# Side-chain fit and charge at a sulfurtransferase surface

The site on this alphaproteobacterial thiosulfate/3-mercaptopyruvate sulfurtransferase posed a mixed chemical problem: a binder had to cover aromatic and aliphatic side chains while accommodating the charged groups and backbone among them.

Target sequence: MLVDNRTDDFHLGLSKSGAATEAGTLPGAKNLPHTWITTNAEGAFRDTGALGKLYQAAGIPVSGPQVNFCNTGHLASIGWFVSHELLGNDEALLYDGSMADWTHSGREAEQKIRF

Starting binder sequence: GPVYRFREGKEEYVVYDLSPRELLREALRLAKNGNEELLKELLEIAKEERKKAKDEEEREELKFVVRFLKIILKLFEKAPRISGEEVERVFLNN

Predicted starting complex, target first:
């Protein structure tokens, strides 16, 4: 399971980081935006029950092989923390190169939306 | 509150009297762009503001900002990693 921790505009290919050569996401990735992980009012992590429901709503299993990524890997460290430390997925990994590495190495990004 | 100055490339950044929520918003912006050097500077600012906080609610919010920044900076280096080649080979090679 490939988990994109960017906001939906990056996931869908509507925005691009300057660190990447093209917009889009990893092929087949699901989106668990970092903005879902915290409560905006208090700046706290949501409780584990709520986080589990959000992963389920995004179509992301809370166990099994999983890769967390974003533009440069820094936001995905939060996604990895949630999956591994809060939800107990021992098979969670960080793709620290993320979209920057993916696109600079000549690999194609998936365009979820085309105009 | 205090005014902090730091540099990102050729630009000078000025952080004014930011609330804990504004500090968290700035942390997210820097992390989104992979600006690790400024994230480290922001962590030190957040730690200082936490020590100075007189209000319990503000102190708890600053504790979260500090924890959030530490997670980003620590786990970026220490979380179990996968390369782009391995992602392609293991997850995409159908």

The 94-residue minibinder met the target through helices 1, 3 and 4 and the loop after helix 3. A script chose the mutations, and each step was compared with the working design, the best obtained up to that point. All structures and outcomes were computed, and none was confirmed by experiment.

## Helix 3 and the adjoining loop

Step 1 introduced R67W/I82V. Binder R67, in helix 3, had rested against target F45, while loop residue I82 had touched target V67, L93 and Y95 and hydrogen-bonded to the L94 backbone. The variant ranked lower. Both replacements kept those partners, but binder F64 lost target A44 and F45. A bulky indole may have disturbed its neighbor, or valine may have filled its site less well.

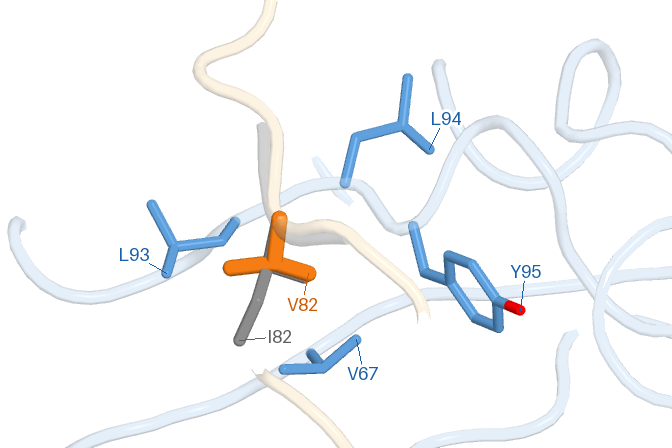
Binder I82V beside target V67, L93, L94 and Y95, with the old side chain gray, the new one orange and target residues blue. Throughout, dashed lines are the polar contacts of just the one model drawn; the text counts only contacts that most of the models share.

Step 2 combined F76Y/F91H. Binder F76, in helix 3, had lain against target G73, H74 and D96, its backbone bonded to S77; F91, in helix 4, had met target L2, P65 and V67. The result was a large predicted loss, and the binder could not be placed reliably. Both mutations added polarity to contacting rings, which may have made burial costly.

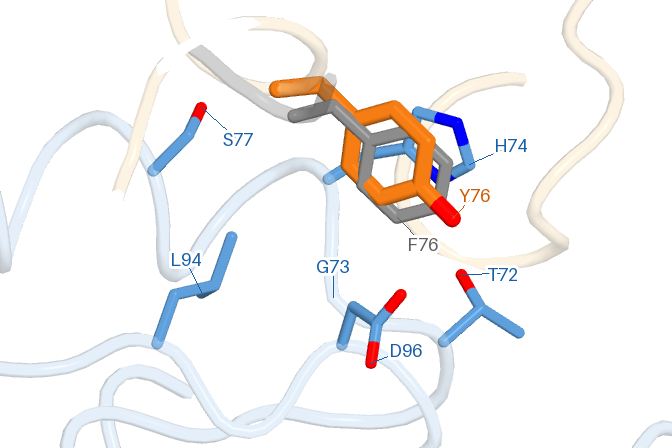
Binder F76Y near target G73, H74, S77 and D96.

In step 3, F76W/L92Y enlarged the same phenylalanine along with a helix 4 leucine that had touched target P27 and W102. This was a poorer predicted binder. The tyrosine kept its partners and hydrogen-bonded to the target P27 backbone, but the tryptophan lost target D96 and the bond to S77, suggesting an awkward fit for the larger ring.

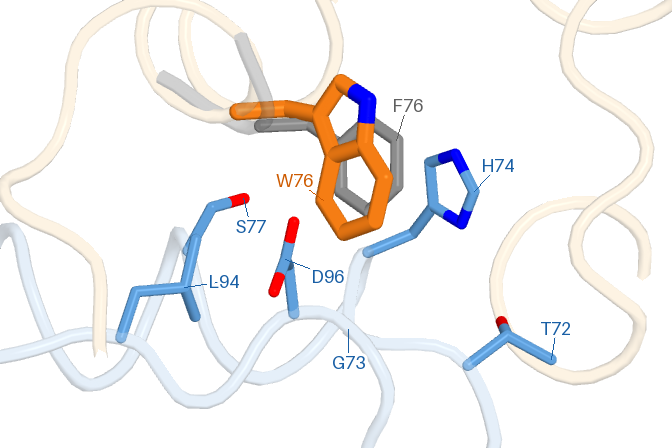
Binder F76W near target G73, H74, S77 and D96.

Step 4 paired F76Y with R81N, replacing a loop arginine that had formed a salt bridge with target D96. It was inferior by the score. The binder adopted another pose, in which neither new residue held a consistent contact. Removing the charge pair was a plausible cause, though inseparable from the added hydroxyl.

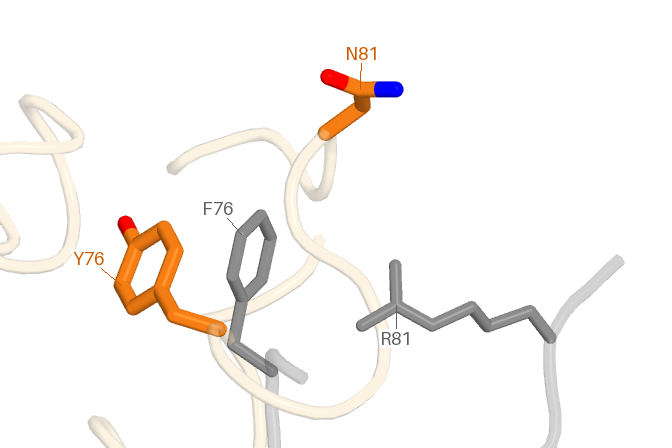
Binder F76Y/R81N, with the old binder laid onto the new pose and no target residue near enough to draw.

## Helix 1 and the central contact patch

Step 5 made the single mutation L24K, at a helix 1 position without persistent target contact. The variant ranked far lower. Lysine found no partner either, while binder F64 lost target T38 and A44 and binder K32 lost target F10. The effect appeared indirect, perhaps a shift in how the helices sat.

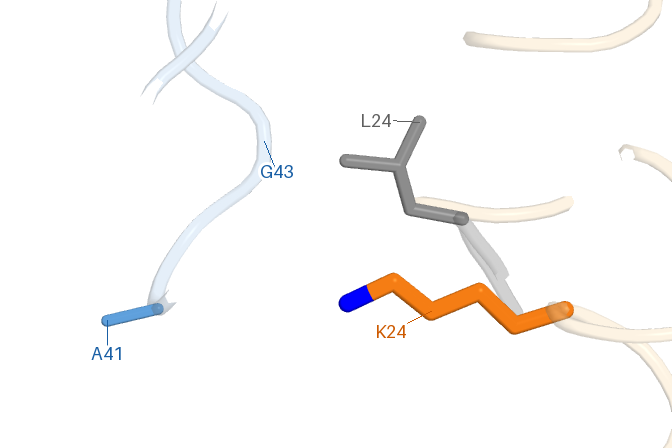
Binder L24K near target A41 and G43.

In step 6, L75A shortened a helix 3 residue that had contacted target W80 and F81. This gave a predicted gain, and the variant became the working design. Alanine touched target S77 and W80, binder F68 reached target F45, and the backbone of binder I72 bonded to target S77. Although some other contacts lapsed, the smaller side chain probably let the helix settle more comfortably.

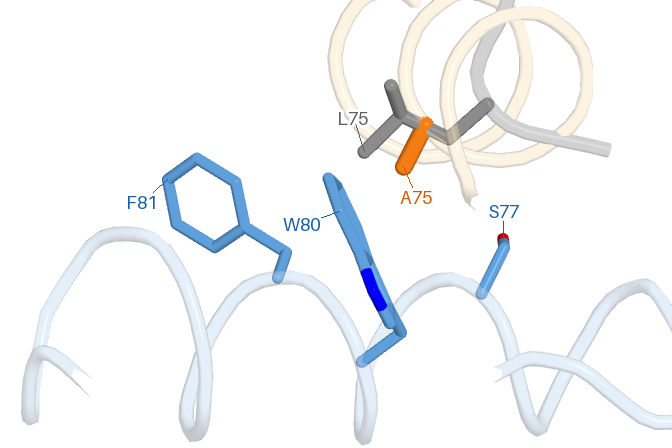
Binder L75A beside target S77, W80 and F81.

Step 7 tested F64W, in helix 3, where phenylalanine had covered target G43, A44 and F45. The ranking was essentially unchanged, and the mutation was not kept. Tryptophan retained these neighbors and added a hydrogen bond to the target G43 backbone. The site evidently had room for a larger ring without rewarding it.

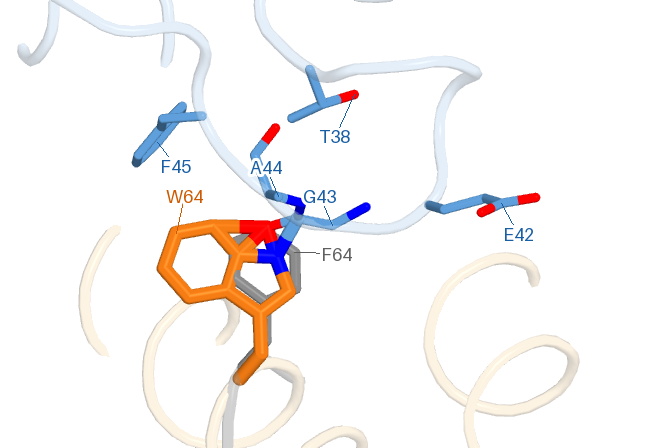
Binder F64W beside target G43, A44 and F45.

Step 8 introduced I82L at the loop residue lying against target V67, L93 and Y95. The variant was expected to be a weaker binder. Leucine preserved those contacts and the backbone bond to target L94, but binder K78 lost target W80 and a salt bridge to E85. Since the two side chains are isomers, shape probably mattered: isoleucine's β-branch favors the extended backbone used in strand pairing.

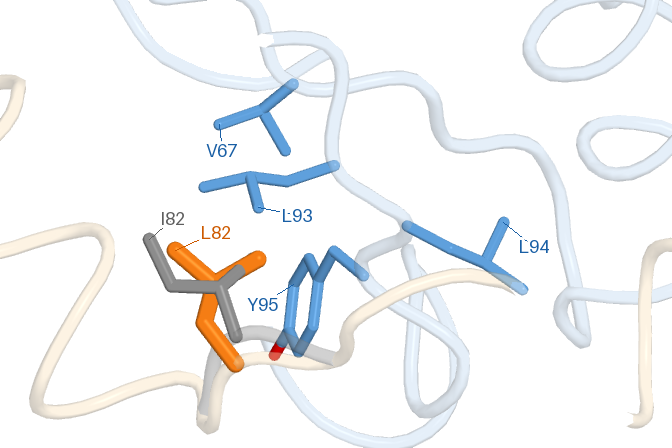
Binder I82L beside target V67, L93, L94 and Y95.

Step 9 altered the same loop with P80G/R81S. Binder P80 had touched target W80 and L93 and bonded through its backbone to L94, and binder R81 had paired with target D96. A large predicted loss followed, with no dependable binding pose. Greater flexibility, reduced nonpolar surface and the missing charge could all have contributed.

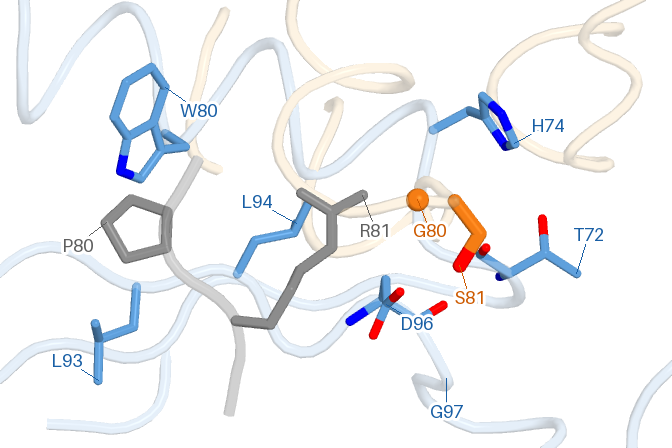
Binder P80G/R81S laid onto the earlier design's pose, near target W80, L93, L94 and D96.

## The flanks of the interface

Step 10 applied L28E/E61K. Binder L28, in helix 1, had leaned on target H34; E61, in helix 3, had no stable contact, though it had lain near target E42 in the starting design. The pair ranked higher and was carried forward. The glutamate stayed against target H34, the lysine grazed target A41 and E42, and binder E36 gained a hydrogen bond to target H74. Charge reversal near the acidic E42 may have helped, but neither mutation was tested alone.

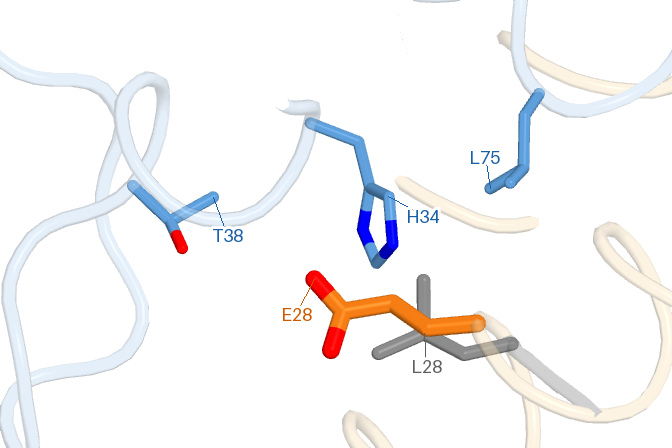
Binder L28E near target H34, T38 and L75.

Step 11 combined F64Q/I82L, changing the ring that spanned target T38, G43, A44 and F45 and the isoleucine beside target V67, L93 and Y95. The variant was inferior by the score. Glutamine retained only target A44, whereas leucine kept the same partners. Lost aromatic coverage may have hurt, although I82L had already lowered the ranking by itself.

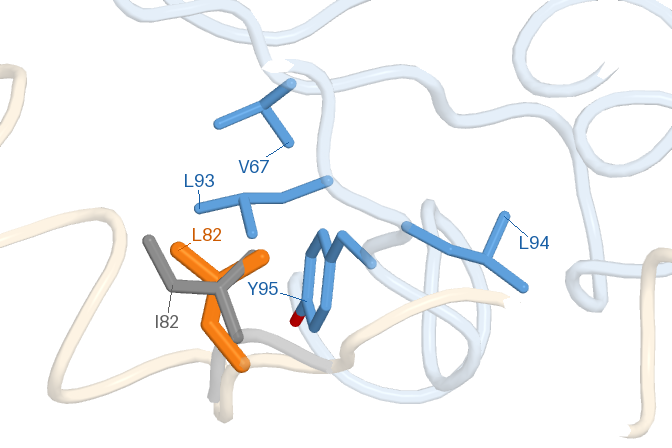
Binder I82L among target V67, L93, L94 and Y95.

In step 12, L24K/F91I replaced the leucine that still lacked a steady partner and the ring against target L2, P65 and V67. This was a better predicted binder and became the working design. Isoleucine touched target L2, P27 and W102. Lysine now hydrogen-bonded to target T38 and formed a salt bridge with E42, as did binder R25 with that same glutamate. The contrast with step 5 suggested that lysine's effect depended on the intervening mutations or on F91I, which might itself have supplied the gain.

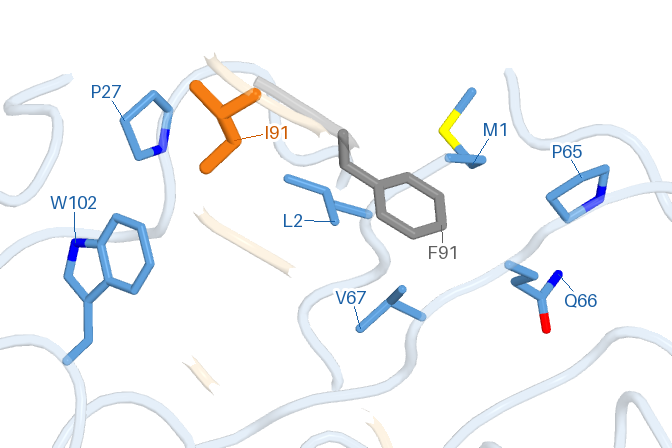
Binder F91I near target L2, P27, P65, V67 and W102.

## The surface around target W80 and F45

Step 13 introduced A75L/P80F, where alanine had met target S77 and W80 and proline had met target W80 and L93. The variant ranked far lower. Leucine shifted to target S77, I78 and F81, phenylalanine lay against target W80 and H84, and the distant binder R21 lost target N40 and E42. The added bulk may have tilted the binder, consistent with step 6.

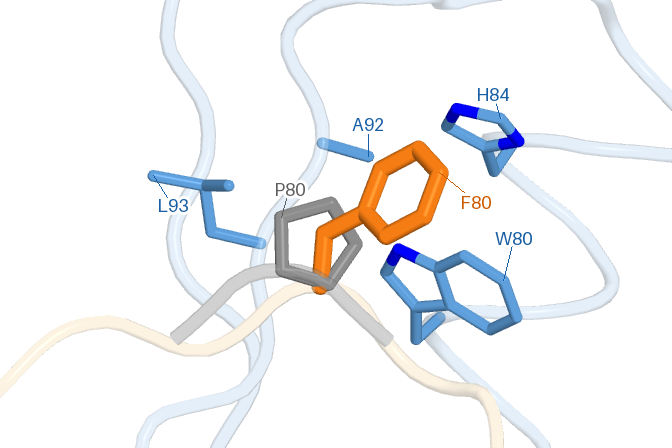
Binder P80F near target W80, H84, A92 and L93.

Step 14 made R67W/F68Q in helix 3. Both original residues had touched target F45, and binder F68 had also touched target I78. The predicted loss was large. Tryptophan only brushed target F81 and glutamine only brushed target I78, so neither covered F45. A polar amide was probably a poor substitute on this hydrophobic patch, though the tryptophan may have shared responsibility.

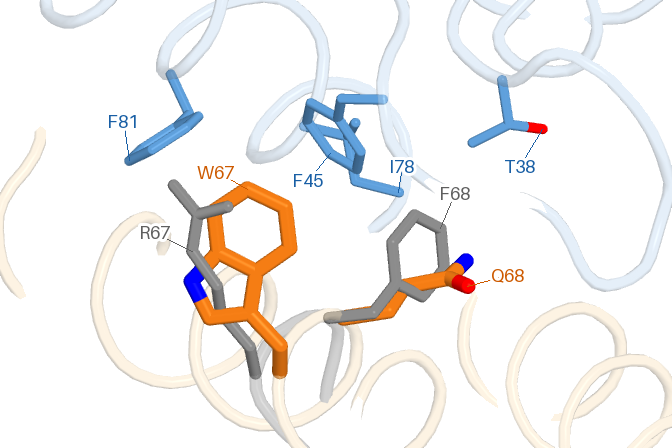
Binder R67W/F68Q near target T38, F45, I78 and F81.

Step 15 tested F64Y/A75P, at the ring spanning target T38 and G43 to F45 and the alanine against target S77 and W80. The result was a poorer predicted binder. Tyrosine kept only target A44, and binder K24 lost its salt bridge to target E42. Proline preserved alanine's contacts but, lacking an amide hydrogen, may have distorted helix 3.

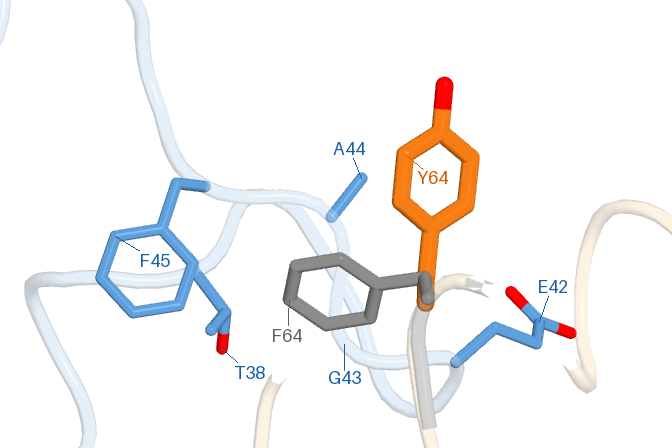
Binder F64Y near target T38, G43, A44 and F45.

Step 16 brought A75G/F76Y to that alanine and the adjacent ring, which lay against target G73, H74 and D96. The variant ranked lower. Tyrosine held the same partners, whereas glycine made only marginal contact with target S77, W80 and L94. Losing the methyl group plausibly cost both packing and helix stability, but the hydroxyl could not be excluded as a cause.

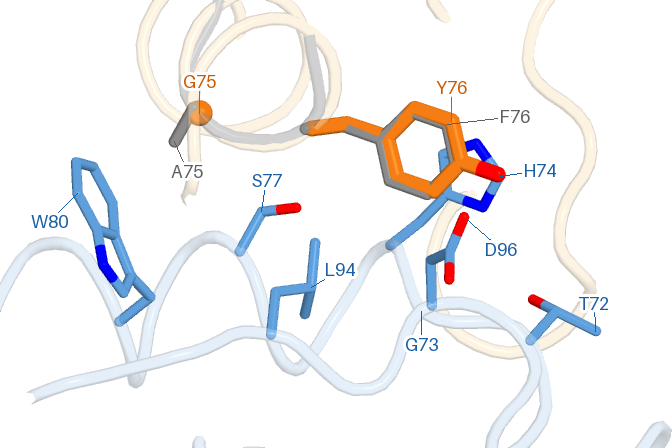
Binder A75G/F76Y near target G73, H74, S77, W80 and D96.

## Peripheral positions in helices 1 and 4

Step 17 enlarged two small residues with A31F/G84E. Binder A31, in helix 1, had touched target H74 and L75, and G84, in helix 4, had skimmed target Y95, D101, W102 and R107. The variant was expected to be a much weaker binder. Glutamate gained hydrogen bonds to target Y95 and S105 and a salt bridge to R107, and phenylalanine met target H74 and I78. However, binder R21 and K24 lost their hydrogen bonds to target N40 and T38, suggesting that added bulk had displaced helix 1.

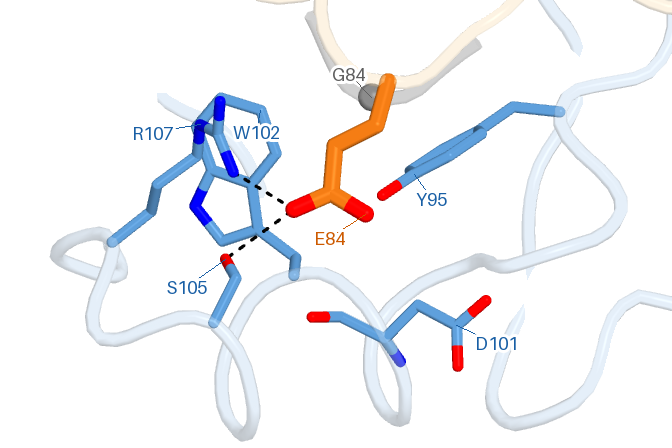
Binder G84E near target Y95, W102, S105 and R107.

Step 18 introduced R21K/K32E in helix 1. The arginine had bonded to the target N40 backbone and paired with E42; the lysine had touched target F10 and L75 and bonded through its backbone to N71. The variant was comparable by the score and was not adopted. Binder K21 kept the salt bridge but lost N40, while binder E32 hydrogen-bonded to target N71 and left F10. Either the exchanges were tolerated or their effects cancelled.

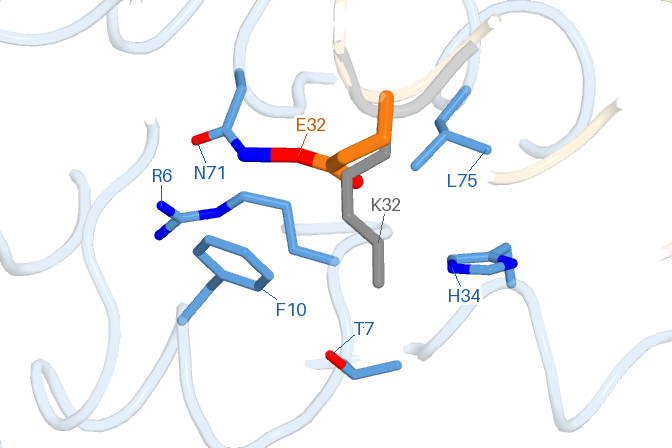
Binder K32E near target F10, N71 and L75.

## The interface as a whole

The best design was that of step 12, carrying L24K/L28E/E61K/L75A/F91I. It ranked far higher than the starting design, with a confidently predicted interface.

Final binder sequence: GPVYRFREGKEEYVVYDLSPRELKREAERLAKNGNEELLKELLEIAKEERKKAKDEEEREKLKFVVRFLKIILKAFEKAPRISGEEVERVILNN

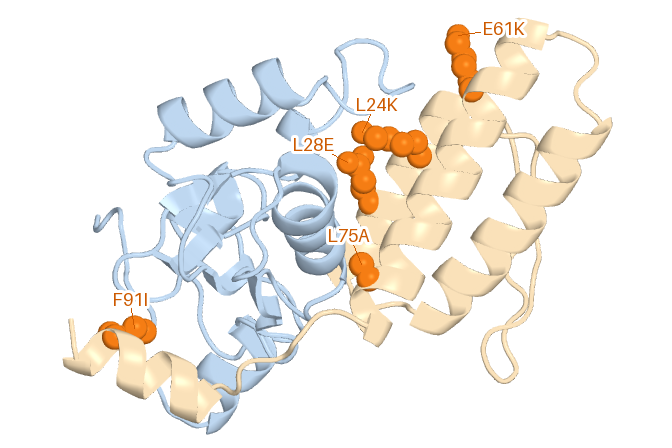
The final complex, with the target pale blue, the binder pale orange and side chains differing from the start shown as orange spheres.

The predictions favored a hydrophobic helix 3 with closely matched side-chain sizes. Binder F64, F68, I71 and I72 covered the patch around target F45, I78 and F81, with tryptophan also tolerated at position 64. Binder position 75 was best served by alanine against target S77 and W80, and position 76 by phenylalanine beside target G73 and H74, although its alternatives were only tested in pairs. In the loop, the favored arrangement was binder P80 and I82 bonded to the target L94 backbone, with binder R81 facing target D96.

On the flanks, the predictions favored basic residues at binder positions 21, 24 and 25 around target E42, though K24 appeared in an improved design only alongside other mutations. In helix 4, binder V87 and I91 supplied aliphatic surface against target W102, and binder E88 paired with target R107. The changes to avoid, judging mostly from paired mutations, were polar replacements for the contacting phenylalanines, added bulk at binder positions 31, 67, 75, 80 and 84, glycine or proline at position 75, and a loop stripped of its proline, arginine or isoleucine.